Scientist: The target is a DUF2237 domain-containing protein. The site is mostly loops, with some helix and strand, and the binder is a nanobody.

The target sequence is: MAERNVLGGELEQCGTSPMTGFYRDGCCTSGPEDLGSHTICAVVTSEFLEHQRGIGNDLATPMPEYGFPGLVPGDRWCVTALNWARAHRDGAAAHVVLAATNEAVLRVVPLEALRQHAVDVPPDLSSLT

The starting binder is: AVQLQASGGGFVQPGGSLRLSCAASGFTSNKISSGWFRQAPGKEREFVSYIDGLGDLTYYADSVKGRFTISRDNSKNTVYLQMNSLRAEDTATYYCAKKLNDFGLKRSKEYPYWGQGTQVTVSS

In silico complex, binder last:
């Protein structure tokens, strides 16, 4: 019923200000309509936003007639697995909230890559067994 | 000014092929995600195909999968739709569209930039 996060728990809300998620419900839920797999709850940075603009994914420019407010550094947003992976490869990955990141992403991005950028996991990950 | 110019339509017999082109100008990047949509008279505009800014990720409507191929040449700022094994049901005005981000890929209302249509007519 509820989707699961990459830590094996229930998928937590990513953010509502701005309201994120492919379904605009604040969660990185995904379904057949979500061709891009908007499964990573990112905390965007200046470097990530600039990287994404350079590859054709402008997340900073507001488009209010299309319900997109434009992101600023620190905003939480459900980003696509592929575009996050591109940023990671290029040294520009956004931070990740693992508890709000959908386990479906693991078909595309290894957990270890996400953990390198996690902001919600204790420094001693052995305690998470 | 941003411009999208769709071309390559025409009359073709069933089983034939056409290649549509969508040339873009006025964008600050040649890596903008693109979609093809079509609309037959009296019907809603429907999704046909999608390609991302780098050309790595493509999607097709089930009705065209295996027959149509989307591609791009970023050096020419042009997106293509190769249409093979055409059927009468493919008769429509075909539109190219572009969006600046990667959310909402199938829905026409989420694309801010549109070309003029090009007519494809498949009949014997």

Colleague: All the structures and outcomes here are computed rather than measured, so they may be mistaken. Numbering runs sequentially along each chain, with no antibody scheme. Each step is compared with the working design, the best one so far.

Scientist: Take K109Y, in the binder's CDR3 loop. The lysine only grazes target Y66. Does the variant bind better or worse?

Colleague: Worse, by prediction, so K109 stays. No reliable bound arrangement emerges, and the lysine's slight contact doesn't explain why.

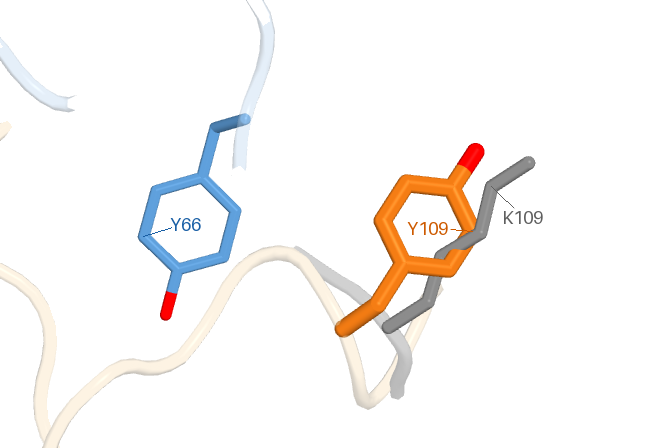
K109Y beside target Y66, with the old side chain gray, the new one orange and the target blue. Dashes in these pictures mark polar contacts in a single prediction; the text follows the consensus of the predictions, so the two can differ.

Scientist: F103, also in CDR3, rests against target R24 and H38. Should I prioritize F103Q?

Colleague: Yes, predicted binding rises sharply, and this becomes the working design. Q103 lies against target F68 and W77 and hydrogen-bonds to W77. The spot seems to suit a slimmer, flexible side chain with a polar tip.

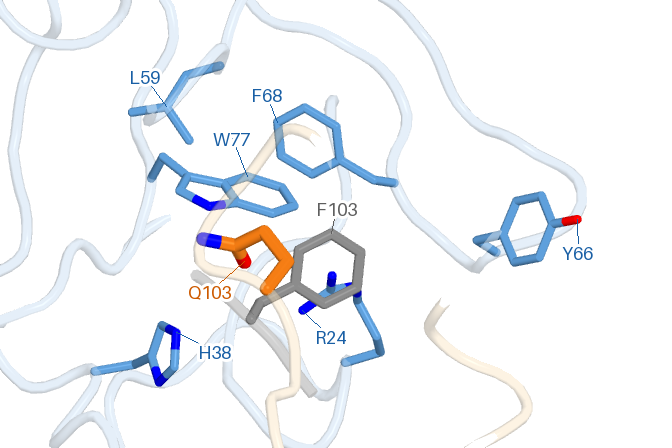
F103Q among target R24, H38, F68 and W77.

Scientist: D102 in CDR3 hydrogen-bonds to target N57, T80 and N83, and through its backbone to H38 and N57. Would D102K strengthen binding?

Colleague: No, it is expected to weaken greatly, so D102 stays. The variant cannot be placed with confidence. A long, positive lysine probably cannot replace a short carboxylate that accepts hydrogen bonds.

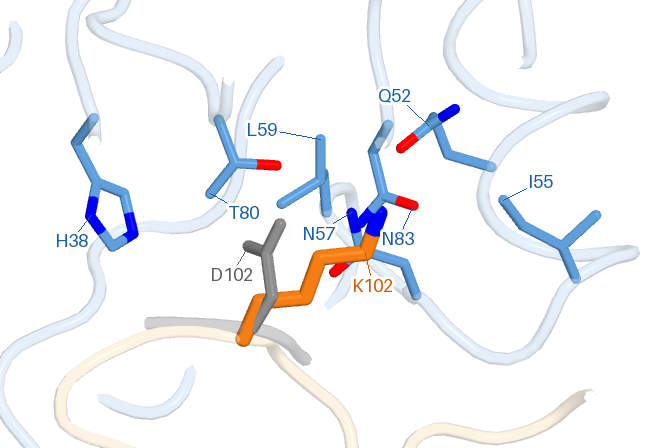
D102K overlaid on the earlier design's pose, with target H38, N57, T80 and N83.

Scientist: Q103I replaces the glutamine that meets target F68 and W77. Tighter, looser or the same?

Colleague: Looser in the model, so we keep Q103. Isoleucine touches target L59 and F68 but loses the W77 contact and its hydrogen bond, suggesting that hydrophobic contact alone serves less well here.

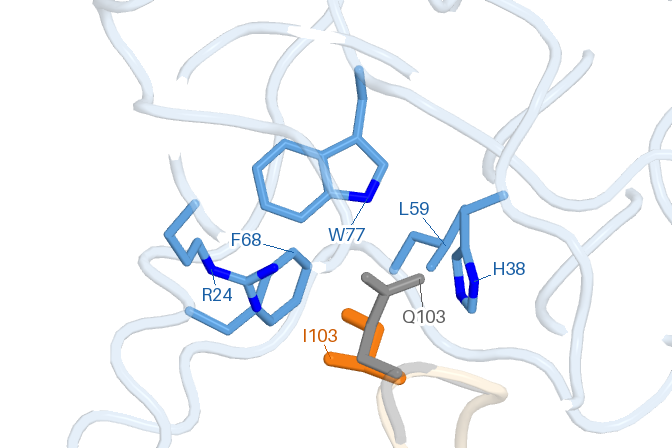
Q103I with target L59, F68 and W77.

Scientist: In CDR2, G53 grazes target I55 and D56 forms a salt bridge with target R86. In CDR3, N101 lightly meets target N57, D58, L59, M63 and F68. Is G53I+D56Y+N101I better or worse?

Colleague: Predicted binding is far worse, with no dependable pose, and the set is dropped. Losing the salt bridge or crowding the glycine's position could matter, but the effects can't be separated.

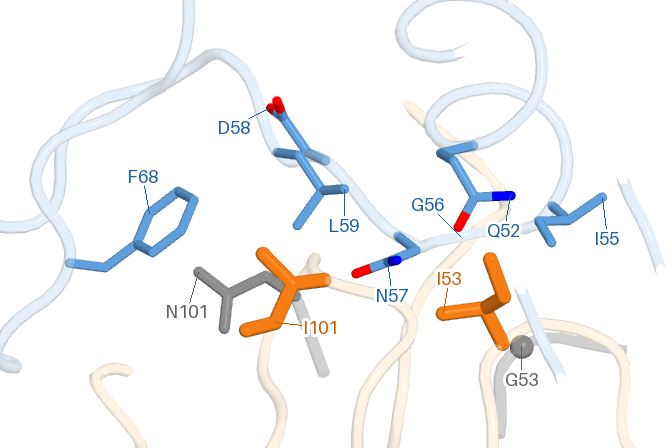
N101I and G53I overlaid on the earlier design's pose, with target I55, N57, D58 and L59.

Scientist: Should I prioritize L57P+N101Y+G104D? Besides the lightly engaged N101, it changes CDR2's L57, against target L82, and CDR3's G104, which brushes target H38.

Colleague: No, computed binding falls steeply and the placement is uncertain, so none is kept. Proline restricts the backbone and the other substitutions add bulk; any of them might disturb the fit.

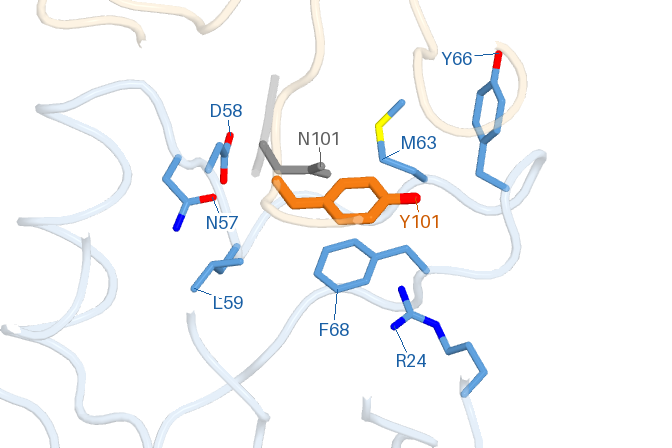
N101Y with target N57, D58, L59, M63 and F68.

Scientist: Would L57I+Q103F+K109E bind more strongly? At present L57 contacts target L82, Q103 meets target F68 and W77, and K109 skims target Y66.

Colleague: No, it is predicted to be much weaker, without a trustworthy pose, and we leave it. Undoing the favorable glutamine is a plausible cause, though this step doesn't isolate it.

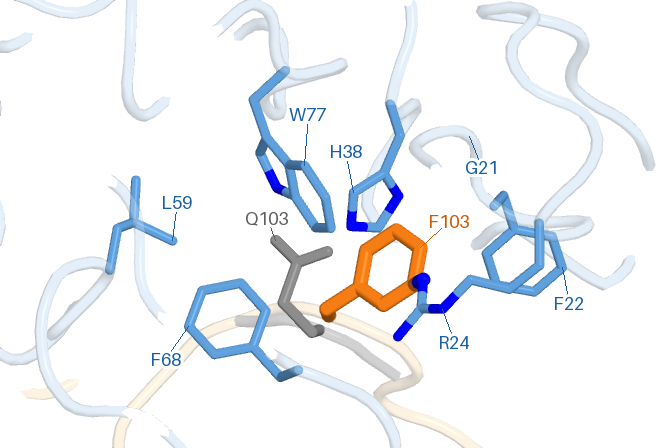
Q103F with target F22, R24, F68 and W77.

Scientist: In CDR2, D52 pairs with target R86 and L54 leans on target I55. CDR3's Y111 just reaches target Y66. What is the verdict on D52E+L54I+Y111I?

Colleague: Much looser, as modelled, so the working design stands. No convincing complex forms. Even conservative substitutions alter reach and branching, which may matter here, but no single one can be blamed.

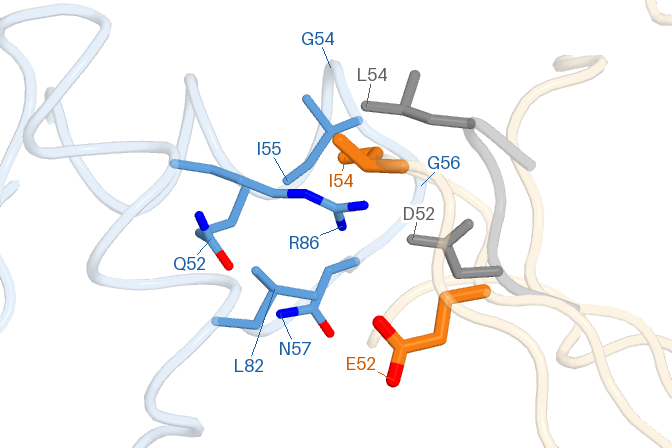
L54I and D52E overlaid on the earlier design's pose, with target I55, L82 and R86.

Scientist: K106 in CDR3 lies against target L35. If I order K106S, should I expect better or worse binding?

Colleague: Far better, by prediction, and S106 joins Q103 in the working design. Serine only brushes target E33 and L35, but contacts appear elsewhere: binder framework F47 with target L35, binder N101 with target F68, and binder R107 with target F22. Removing the long lysine may let its surroundings settle closer.

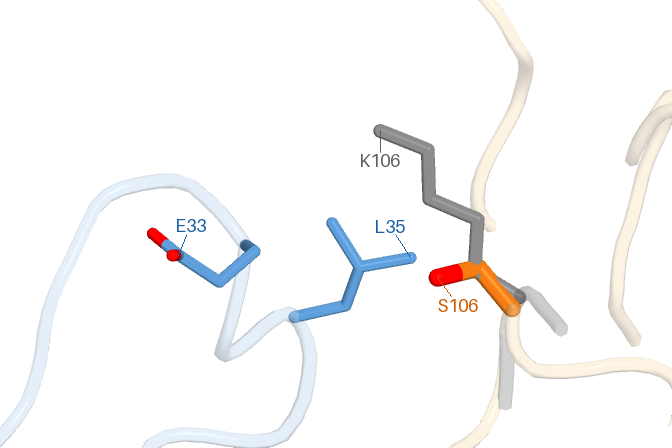
K106S beside target E33 and L35.

Scientist: Does L105V+S106G+E110D, all in CDR3, deserve priority? L105 rests on target L35, S106 brushes target E33 and L35, and E110 grazes target Y66.

Colleague: No, modelled binding falls, so it isn't carried forward. V105 still rests on L35, G106 skims it, and D110 skims Y66. Such similar contacts don't explain the drop.

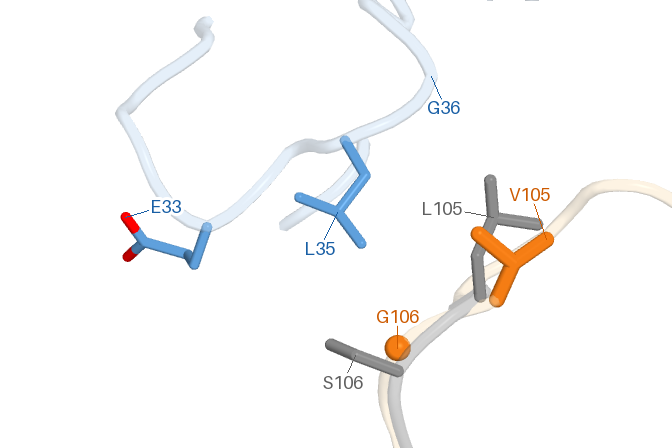
L105V and S106G with target E33, L35 and G36.

Scientist: Binder Q103 now hydrogen-bonds to target R24 while lying against F68 and W77. Would Q103F alone strengthen binding?

Colleague: No, predicted binding weakens greatly, and Q103 stays. The ring contacts target G21, F22, R24, F68 and W77 but cannot make glutamine's hydrogen bond. Broader contact apparently doesn't make up for a polar fit.

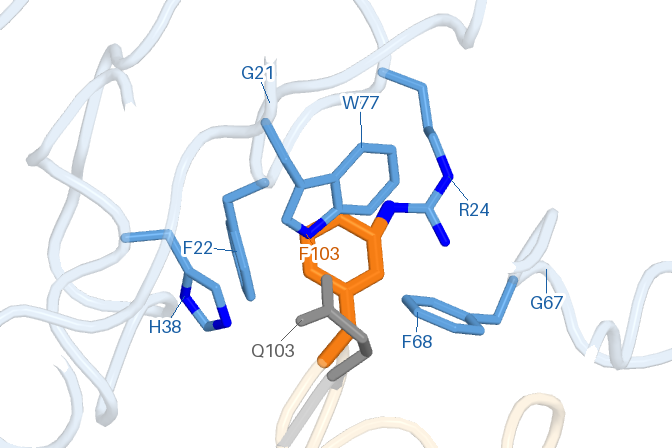
Q103F among target G21, F22, R24, F68 and W77.

Scientist: Give me a verdict on D52N+R107N+K109M. D52 has its salt bridge to target R86, CDR3's R107 sits against target F22, and K109 grazes target Y66.

Colleague: Looser in the prediction, so we pass. N52 hardly reaches R86, N107 has no stable contact, and M109 still grazes Y66. Binder L54 gains contact with R86, but the lost salt bridge and F22 contact may together outweigh that.

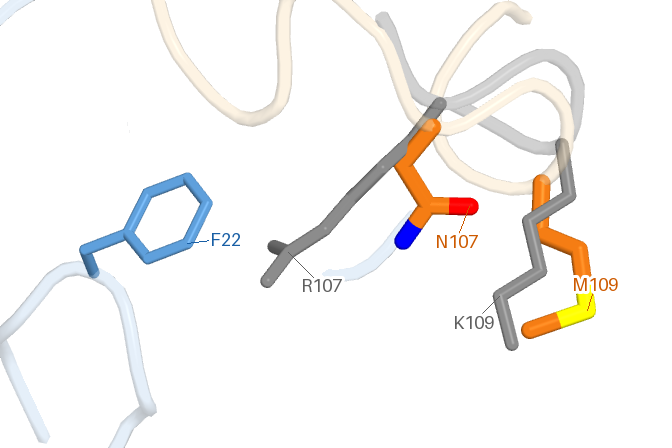
R107N and K109M with target F22.

Scientist: D102T changes the aspartate bonded to target H38, N57, T80 and N83. Better or worse?

Colleague: Far worse, as computed, so D102 remains. Threonine keeps bonds to N57 and N83 but loses H38 and T80. Binder Q103 gains a bond to target H38 yet stops resting on W77, and binder N101 loses its packing against target F68. The network probably needs aspartate's shape and carboxylate.

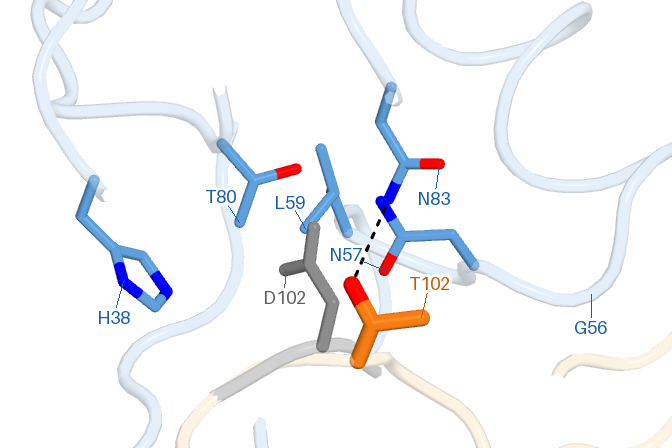
D102T with target H38, N57, T80 and N83.

Scientist: Should I prioritize L57A, which shortens the CDR2 leucine lying against target L82?

Colleague: There's no particular reason to; predicted binding is about the same, and L57 stays. Alanine only skims target L82 and R86, and binder Y59 loses its hydrogen bond to the backbone of target L35. Neither that bond nor leucine's bulk seems essential.

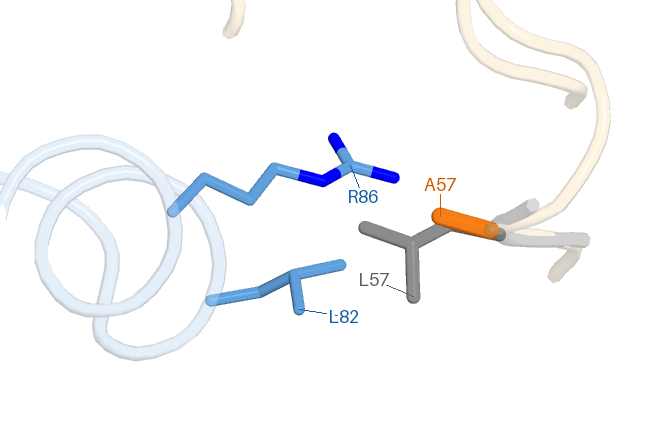
L57A beside target L82 and R86.

Scientist: Binder E110 makes only glancing contact with target Y66. Would E110R make binding stronger?

Colleague: No, it is expected to become much weaker, so it is set aside. The arginine ends up near target R24, and repulsion between their positive charges is the likely reason.

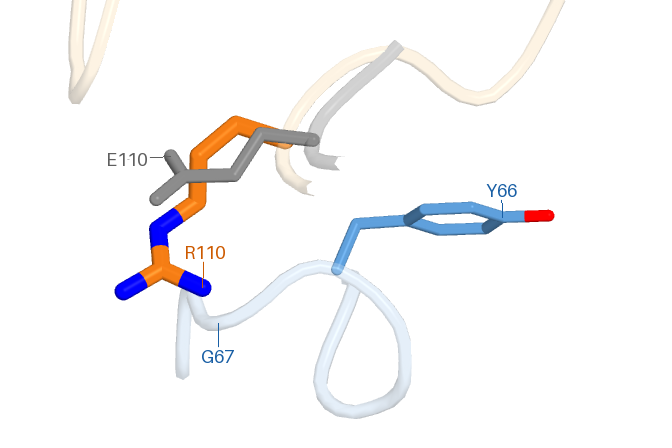
E110R with target Y66 and G67.

Scientist: Is L57I+K109E+E110F tighter, looser or the same? L57 meets target L82, while K109 and E110 both skim target Y66.

Colleague: Tighter, by prediction, and all three enter the working design. I57 keeps the L82 contact, E109 still skims Y66, and F110 lies against target R24, Y66 and G67. Binder Q103 gains contact with target L59, G104's backbone bonds to target H38, and S106 bonds to the backbone of target E33. Binder Y59 and D102 lose their bonds to target L35 and H38, respectively. The new ring may help, but the credit belongs to the set.

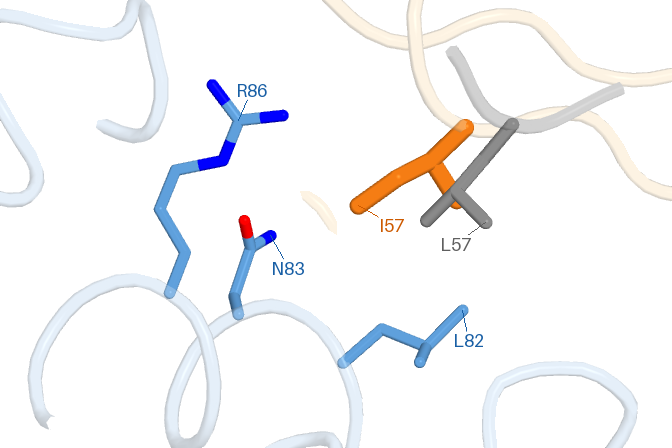
L57I with target L82, N83 and R86.

Scientist: Binder N101 now nestles against target N57, D58 and L59, bonding to D58's backbone. Does N101D bind better or worse?

Colleague: Worse in the model, so N101 stays. D101 bonds to target Y66 instead. Binder Q103 loses its L59 contact and W77 bond, and G104 its H38 bond, although Y59 and D102 regain their bonds and L54 meets target R86. Aspartate lacks the amide's hydrogen-bond donor and may be repelled by target D58.

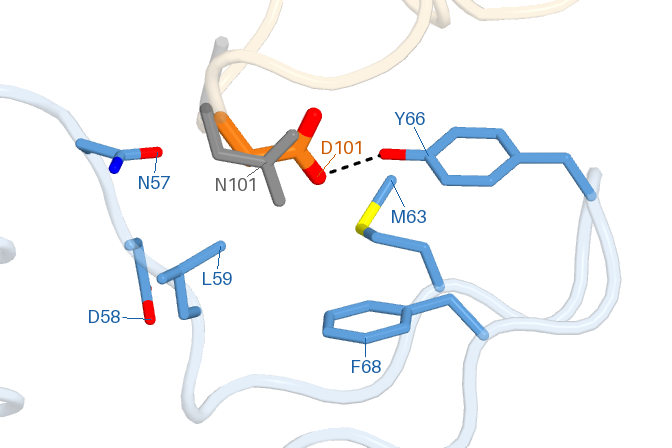
N101D with target N57, D58, L59 and Y66.

Scientist: Which design ranks best overall?

Colleague: The one carrying L57I+F103Q+K106S+K109E+E110F. Its predicted binding is far better than the start's, and its interface is modelled with confidence.

Its sequence is: AVQLQASGGGFVQPGGSLRLSCAASGFTSNKISSGWFRQAPGKEREFVSYIDGLGDITYYADSVKGRFTISRDNSKNTVYLQMNSLRAEDTATYYCAKKLNDQGLSRSEFYPYWGQGTQVTVSS

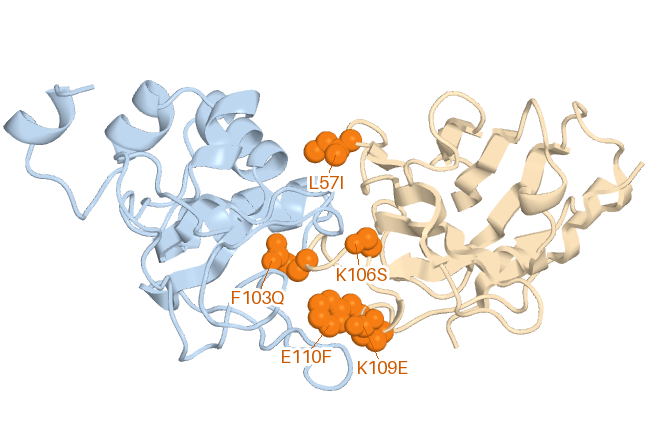
The whole final complex, with the target pale blue, the binder pale orange and side chains that differ from the start as orange spheres.

Scientist: So what does this target want from a binder?

Colleague: The predictions favor a polar core in CDR3: asparagine at 101 against the backbone of target D58, aspartate at 102 bonding to target N57, T80 and N83, and glutamine at 103 beside target F68 and W77. They prefer a small serine to lysine at 106, near target E33 and L35. An aromatic ring at 110, arginine at 107 against target F22, and CDR2 acids near target R86 also look suitable, though that evidence comes only from combined substitutions. Binder position 57 tolerates a smaller side chain.

They disfavor aspartate at binder position 101, lysine or threonine at 102, phenylalanine or isoleucine at 103, tyrosine at 109, and a positive charge at 110, close to target R24.